# Mutations in a minibinder against ubiquitin-related modifier 1 homolog

An aspartate in a surface loop marks the site studied here on ubiquitin-related modifier 1 homolog, a eukaryotic protein. Other acidic residues flank it, and leucine-rich strands lie alongside. The starting design, a helical minibinder of 82 residues, faced this surface with its second and third helices.

Target sequence: MVWVYLQFSGGLETLFDNVKSHKVDIPSKKPDRTTVKSVVSYIQKKMLKKNPEMFLKGKELRPGILVLINDIDWELGGKEECIVESNDVVLFLSTLHGG

Starting binder sequence: DPGELDEEEVKKLEKIIEEVKDPDIKRILKALLKNGVRNKEKRLQYFQAIFNEILEIEPEEQEEVIKKALPIVEKLLKKLSQ

The two are predicted to dock like this:
């Protein structure tokens, strides 16, 4: 398993009872290949209960959400295919505030 | 791109960012500096995020945060307009 800190801001925290930071263990068969896609799947299956459309569009992360891995934009590492490691901080920040 | 900030400018701006008291805005400014300098299309997304977070803090705090963030935003905006 790979453990990470999931952080939600820009209104996304309301999906998780206004808890901004969550320490979670992400199930992984190969810990050196755990990705942001694995993290998003975990959030969808284990954490989202209401208003999932604020976080997901279909199976993918909704456009307009910034994803930072230790303050580095996921686009620099391949978006959903970015590798996450234990102790990483993964921030999900909505830029469509109030929407 | 000749419009990118050099390492010395980045270090100066990092020191300004560390003085920002709001943790969410500080985090967004760090990300803007690390990622938005290299990716022009992402700069606007980070500017929007900064603006949205500023609107959520107390009005008394807004002026101080804007004052610290403005030099960063202005430098990156000038490079977008060129």
């Amino acid at each position: 398993m790979v453990w990470v800190y999931l952080q939600f801001s820009g209104g996304l925290e309301t999906l998780f009872d206004n808890v901004k930071s969550h320490k979670v263990d992400i199930p992984s068969k190969k810990p050196d290949r755990t990705t942001v896609k694995s993290v998003v799947s975990y959030i969808q299956k284990k954490m989202l209960k209401k208003n999932p459309e604020m976080f997901l569009k279909g199976k993918e992360l909704r456009p307009g959400i910034l994803v930072l891995i230790n303050d580095i934009d996921w686009e620099l590492g391949g978006k959903e295919e970015c590798i996450v490691e234990s102790n990483d901080v993964v921030l999900f920040l909505s830029t469509l505030h109030g929407g | 791109d000749p419009g990118e900030l050099d390492e010395e400018e980045v270090k100066k701006l990092e020191k300004i960012i560390e003085e920002v008291k709001d943790p969410d805005i500080k985090r967004i400014l760090k990300a803007l500096l690390k990622n938005g300098v290299r990716n022009k299309e992402k700069r606007l997304q980070y500017f929007q995020a900064i603006f949205n977070e500023i609107l959520e803090i107390e009005p008394e705090e807004q002026e101080e945060v804007i004052k610290k963030a403005l030099p960063i935003v202005e430098k990156l905006l000038k490079k977008l307009s060129q």

All structures and binding changes described here were computed, and none was measured in the laboratory. Each variant was made from the running best, initially the starting design, and compared with it. Mutations always refer to the binder.

## R27P, A31D, N35F and K42A

Together, R27P, A31D, N35F and K42A were expected to hurt binding. Originally, binder Arg27 and Asn35 in helix 2 hydrogen-bonded to the target, Ala31 touched target Leu68, and loop residue Lys42 formed salt bridges with target Asp73 and Glu75. The variant could not be docked reliably. A helix-breaking proline and lost charge pairing were both plausible causes.

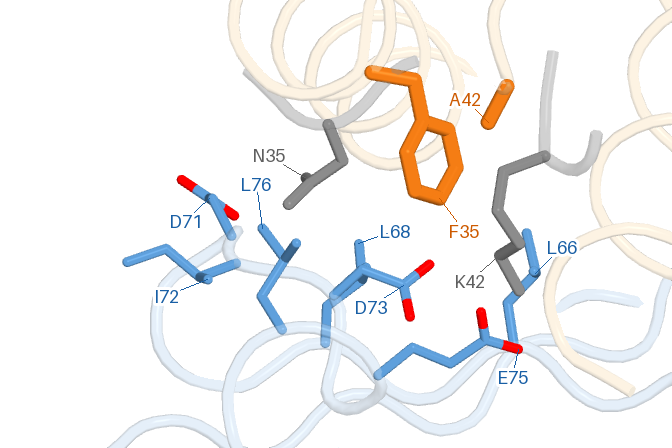
N35F and K42A overlaid on the earlier pose near target Asp73 and Glu75, with old side chains gray, new ones orange and target residues blue. Here and below, any dashes link polar atoms that lie close in one sampled model; the discussion ignores those that don't recur across predictions.

## N52I

N52I was expected to make little difference. In helix 3, binder Asn52 had hydrogen-bonded to the backbone of target Thr95 and rested against His97. Isoleucine cannot make that side-chain bond, but the variant's placement was too uncertain to show what replaced it.

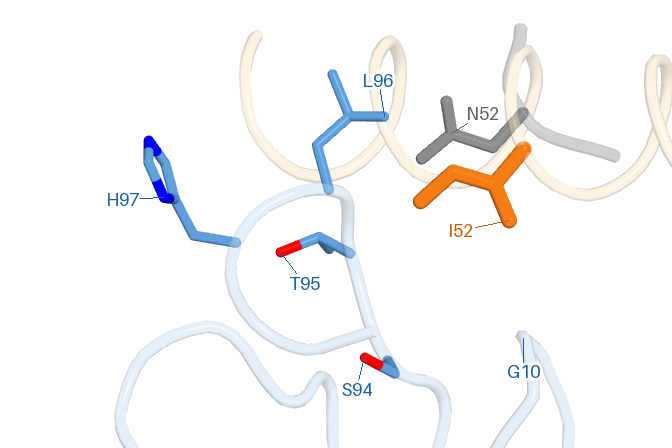
N52I beside target Thr95 and His97.

## A31L, N35D, Q45L and Y46H

The combination of A31L, N35D, Q45L and Y46H was expected to hurt. Binder Gln45 and Tyr46 in helix 3 had covered target Leu66, with the tyrosine also hydrogen-bonding to Asp73. No dependable pose emerged. The binder's new Asp35 may have been repelled by the acidic loop, although its effect was not isolated.

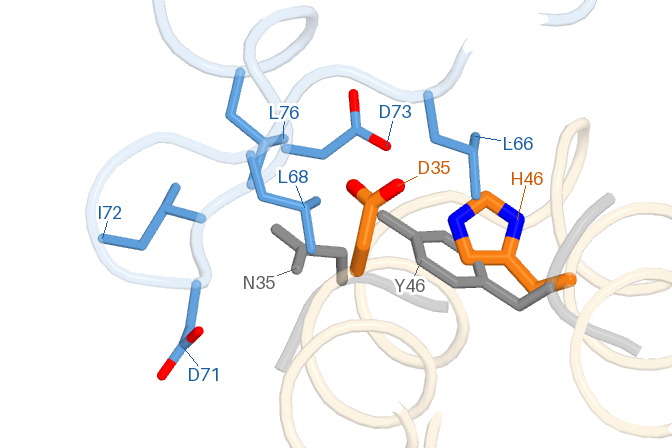
N35D and Y46H overlaid on the earlier pose near target Leu66, Asp71 and Asp73.

## N35Y

Predicted binding was essentially unchanged by N35Y. The binder's asparagine had hydrogen-bonded to the backbone of target Asp71 and Asp73, whereas tyrosine lay against Asp73, Glu75 and Leu76 and bonded to Glu75. The new interactions may have roughly offset the old.

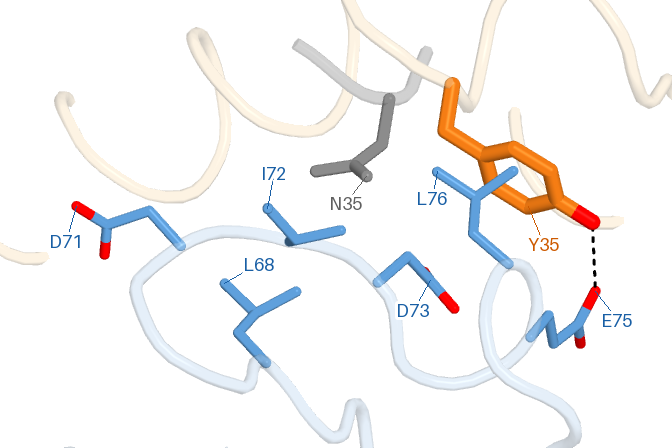
N35Y near target Asp73, Glu75 and Leu76.

## D1G and N52I

Pairing D1G with N52I was expected neither to help nor to hurt. The binder's first residue made no lasting contact in either form. Its Ile52 rested on target Thr95, exchanging a hydrogen bond for packing without evident gain.

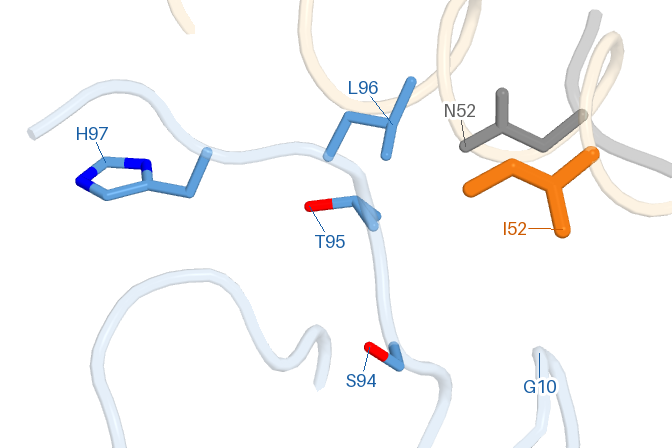
N52I near target Thr95 and Leu96.

## A31I

A31I was expected to help greatly and became the running best. This helix 2 position shifted its contact from target Leu68 to Asp71. Binder Leu32 gained target Leu93 and Tyr46 packed against target Asp73, while binder Asp24, Arg27 and Ile28 lost contacts. The larger side chain may have reseated the helix, though these exchanges did not clearly explain so large a gain.

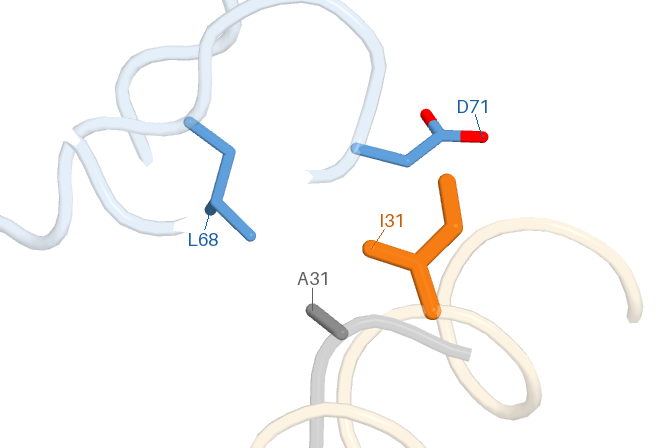
A31I beside target Leu68 and Asp71.

## N52I and E53Q

N52I with E53Q was expected to hurt considerably. Binder Ile52 reached target Gly10, Thr95 and Leu96, and neighbouring Gln53 kept the glutamate's hydrogen bond to target Ser9. However, the packing that binder Leu32 and Tyr46 had just gained disappeared, and several original contacts returned, suggesting a slide toward the starting arrangement.

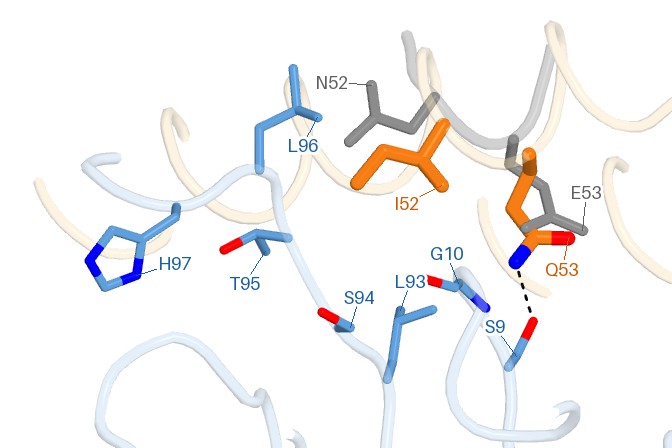
N52I and E53Q near target Ser9, Gly10 and Thr95.

## N52I

Made alone on the Ile31 design, N52I was also expected to hurt badly. Where asparagine had only grazed target Thr95, isoleucine packed against Thr95 and Leu96, and the same wider rearrangement followed. E53Q was therefore not needed for the loss. Given its earlier neutrality, Ile52 appeared to depend on the rest of the binder.

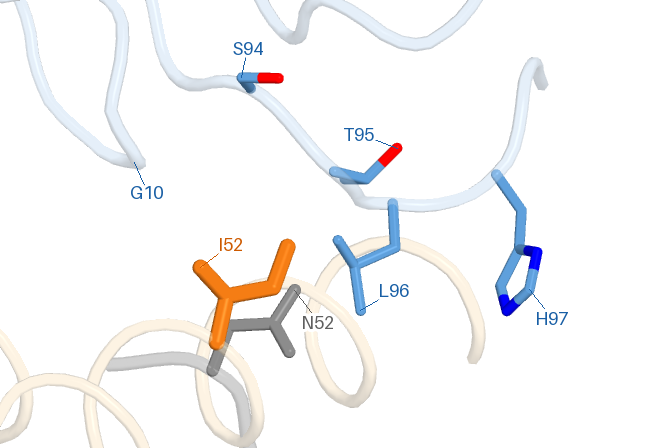
N52I against target Thr95 and Leu96.

## D24E, I25N, Q45M and N52I

As a group, D24E, I25N, Q45M and N52I were expected to help, and all were carried forward. Binder Met45 extended the glutamine's contact with target Leu66 to Gly64 and Thr95, while Ile52 met Gly10, Thr95 and Leu96. In helix 2, binder Glu24 brushed target Lys20 and Asn25 made no steady contact. Flexible, nonpolar methionine may have helped accommodate the isoleucine, but no single mutation could be credited.

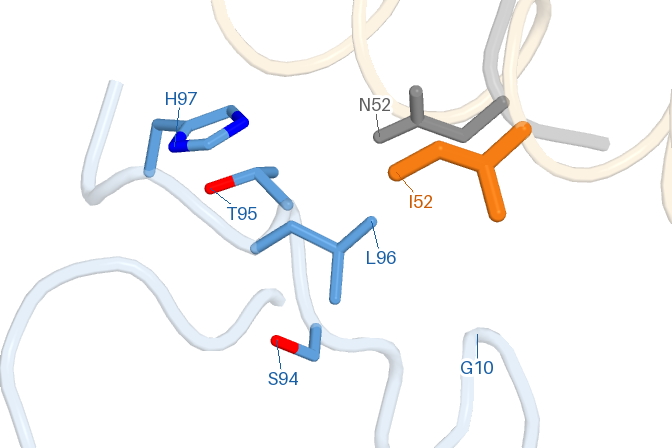
N52I among target Gly10, Thr95 and Leu96.

## I28F, L32R, Q48E and I52T

A large loss was expected from I28F, L32R, Q48E and I52T. Binder Leu32 had rested on target Leu93 and Ile52 on the Thr95 region, while Ile28 and Gln48 made only glancing contacts. The variant's pose was uncertain. Placing charged arginine against a leucine was one plausible liability.

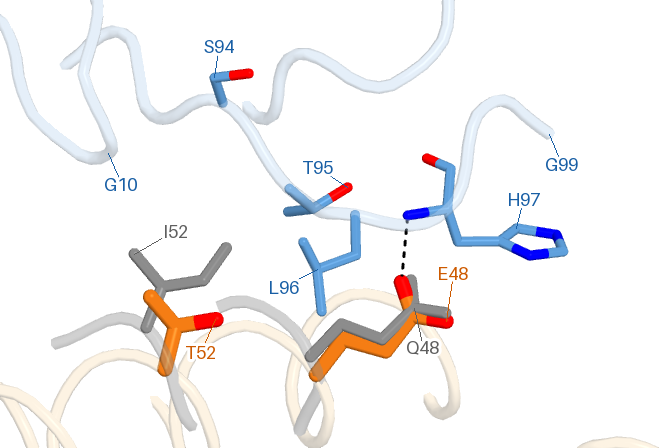
Q48E and I52T near target Thr95 and Leu96.

## I28P, K42R, I52L and E56T

I28P, K42R, I52L and E56T were jointly expected to hurt severely. Binder Arg42 preserved the salt bridges to target Asp73 and Glu75, but Pro28, Leu52 and Thr56 had no steady contacts. Hydrogen bonds to target Gln7 and Ser9 also vanished. Proline may have distorted helix 2, and the retained positive charge was apparently insufficient to compensate.

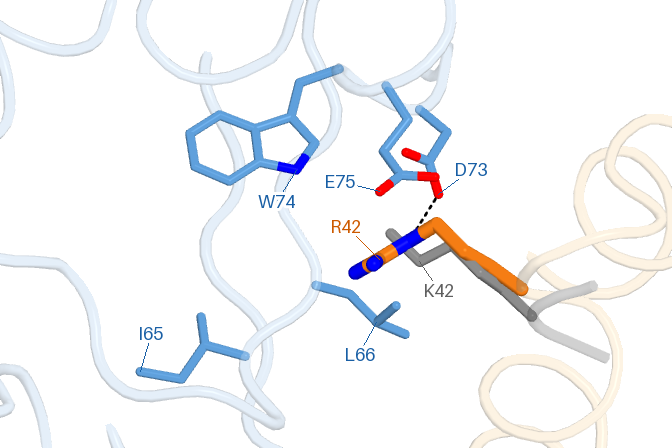
K42R facing target Asp73 and Glu75.

## K42S and E56K

K42S with E56K was expected to hurt substantially. Binder Ser42 offered only a hydrogen bond to target Glu75 in place of the lysine's salt bridges. In helix 3, binder Lys56 skimmed target Gly10 and Gly11, ending the glutamate's unfavourable proximity to Glu13 but also its pairing with Lys20. Either loss of charge pairing could have contributed.

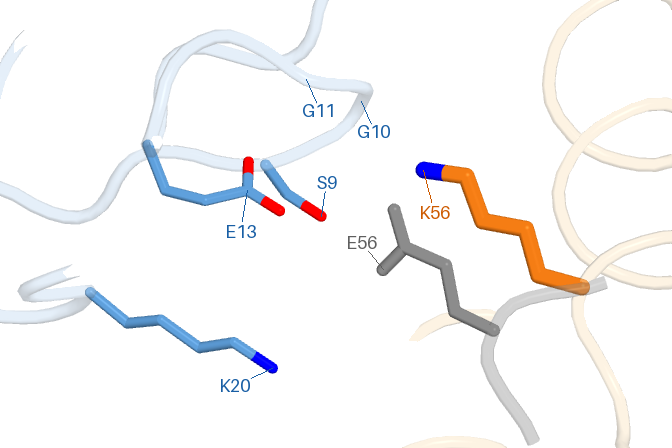
E56K near target Gly10, Glu13 and Lys20.

## M45S and Y46F

The pair M45S and Y46F was expected to hurt. Binder Ser45 scarcely reached target Leu66 and Thr95, which methionine had covered. Binder Phe46 kept the ring's packing on target Leu66, Leu68 and Asp73 but lacked the hydroxyl that bonded to Asp73. Reduced coverage, the missing bond or both may have mattered.

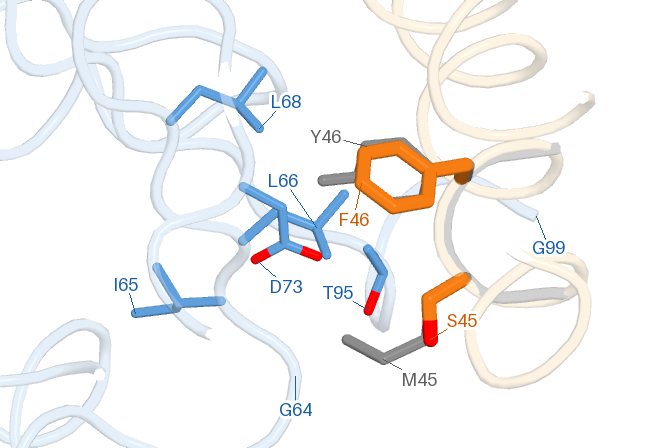
M45S and Y46F near target Leu66, Leu68 and Asp73.

## I31A and E53Q

I31A and E53Q were expected to help, giving a new running best. Binder Ala31 still touched target Asp71, and Gln53 still bonded to target Ser9. Elsewhere, binder Glu24 gained a hydrogen bond to target Gln7, Ile28 packed on Leu91, and Asn35 recovered its bond to the Asp73 backbone. Helix 2 may have settled more favourably, and the once beneficial Ile31 was dispensable in this setting.

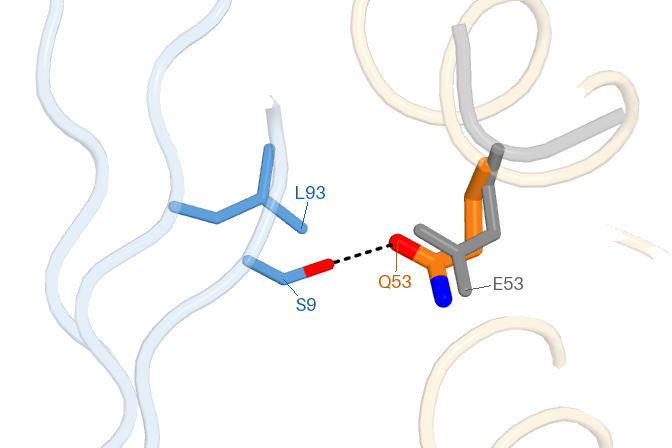
E53Q beside target Ser9 and Leu93.

## K42E, M45R, Q53V and E56A

The variant carrying K42E, M45R, Q53V and E56A was expected to hurt greatly. Binder Glu42 put a negative charge beside target Glu75, where lysine had been attracted, and Arg45 only skimmed the Leu66 patch. Binder Val53 and Ala56 gave up hydrogen bonds to target Ser9, and the salt bridge to Lys20 was lost. Charge reversal was a likely contributor among several.

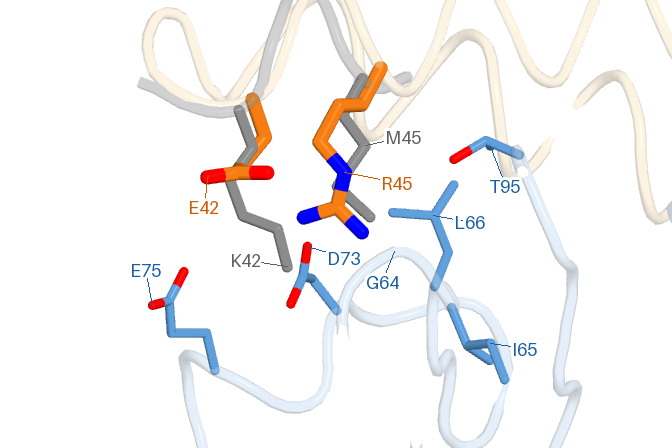
K42E and M45R near target Leu66, Asp73 and Glu75.

## K26R, N39L, E58D and E63K

Taken together, K26R, N39L, E58D and E63K were expected to help and were retained. Binder Leu39, in the loop after helix 2, packed on target Asp73 and Leu76, where asparagine had made no lasting contact. The other mutated positions had no steady contacts before or after. Added nonpolar packing was the most visible explanation, though it was not tested alone.

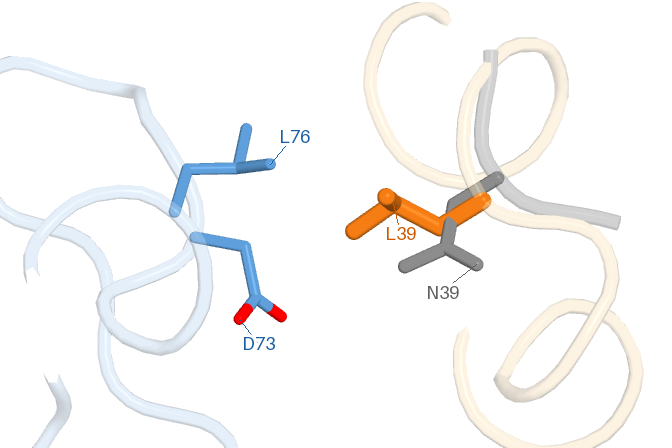
N39L against target Asp73 and Leu76.

## E24L and N35Y

Combining E24L with N35Y was expected to hurt heavily. Binder Leu24 lost the hydrogen bond to target Gln7, and Tyr35 replaced bonds to the Asp71 and Asp73 backbone with packing on Ile72, Asp73 and Leu76. Binder Lys42 also stopped packing on target Asp73. Tyrosine had been tolerated earlier, when it bonded to target Glu75, so either this changed setting or E24L could have been responsible.

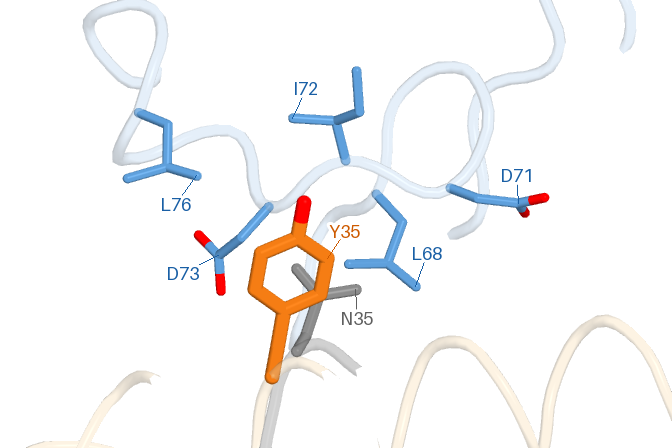
N35Y near target Ile72, Asp73 and Leu76.

## R27H and L39Q

R27H with L39Q was expected to hurt. Binder His27 still touched and hydrogen-bonded to target Asp71, but lost arginine's salt bridge there and its bond to Gln7. Binder Gln39 kept the leucine's contacts with a more polar side chain. The shorter, largely uncharged histidine offered a plausible, though unisolated, explanation.

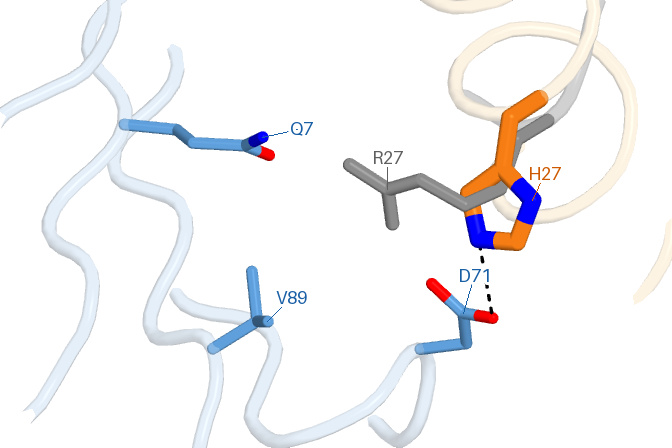
R27H near target Gln7 and Asp71.

## The final design and the target's preferences

The best design overall was the variant that introduced K26R, N39L, E58D and E63K, and it also carried D24E, I25N, Q45M, N52I and E53Q. It had a confidently modelled interface and was predicted to bind far better than the starting design.

Final binder sequence: DPGELDEEEVKKLEKIIEEVKDPENRRILKALLKNGVRLKEKRLMYFQAIFIQILEIDPEEQKEVIKKALPIVEKLLKKLSQ

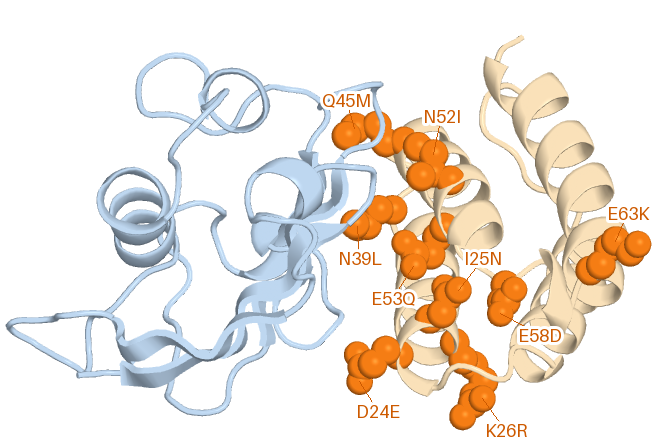
The final complex, with the target pale blue, the binder pale orange and side chains that differ from the start shown as orange spheres.

At the target's acidic patch, the predictions favoured positive charge and hydrogen-bond donors from the binder: Lys42 for Asp73 and Glu75, Arg27 for Asp71 and Gln7, and Asn35 for the loop backbone. Binder Tyr46 combined a ring against target Leu66 and Leu68 with a hydroxyl for Asp73.

Nonpolar binder side chains were favoured over the target's leucines, with Ile28 on Leu91, Leu32 on Leu93, Leu39 on Leu76 and Met45 on Leu66. Polar ones suited the edge, where binder Glu24, Gln53 and Glu56 met target Gln7, Ser9 and Lys20, respectively. The preferred residues at binder positions 31 and 52 appeared to depend on the surrounding sequence.

The predictions disfavoured variants with proline in helix 2, a neutral or acidic residue at position 42, or serine or arginine replacing Met45. Because these mutations came in groups, the evidence supported the overall pattern more firmly than any single substitution.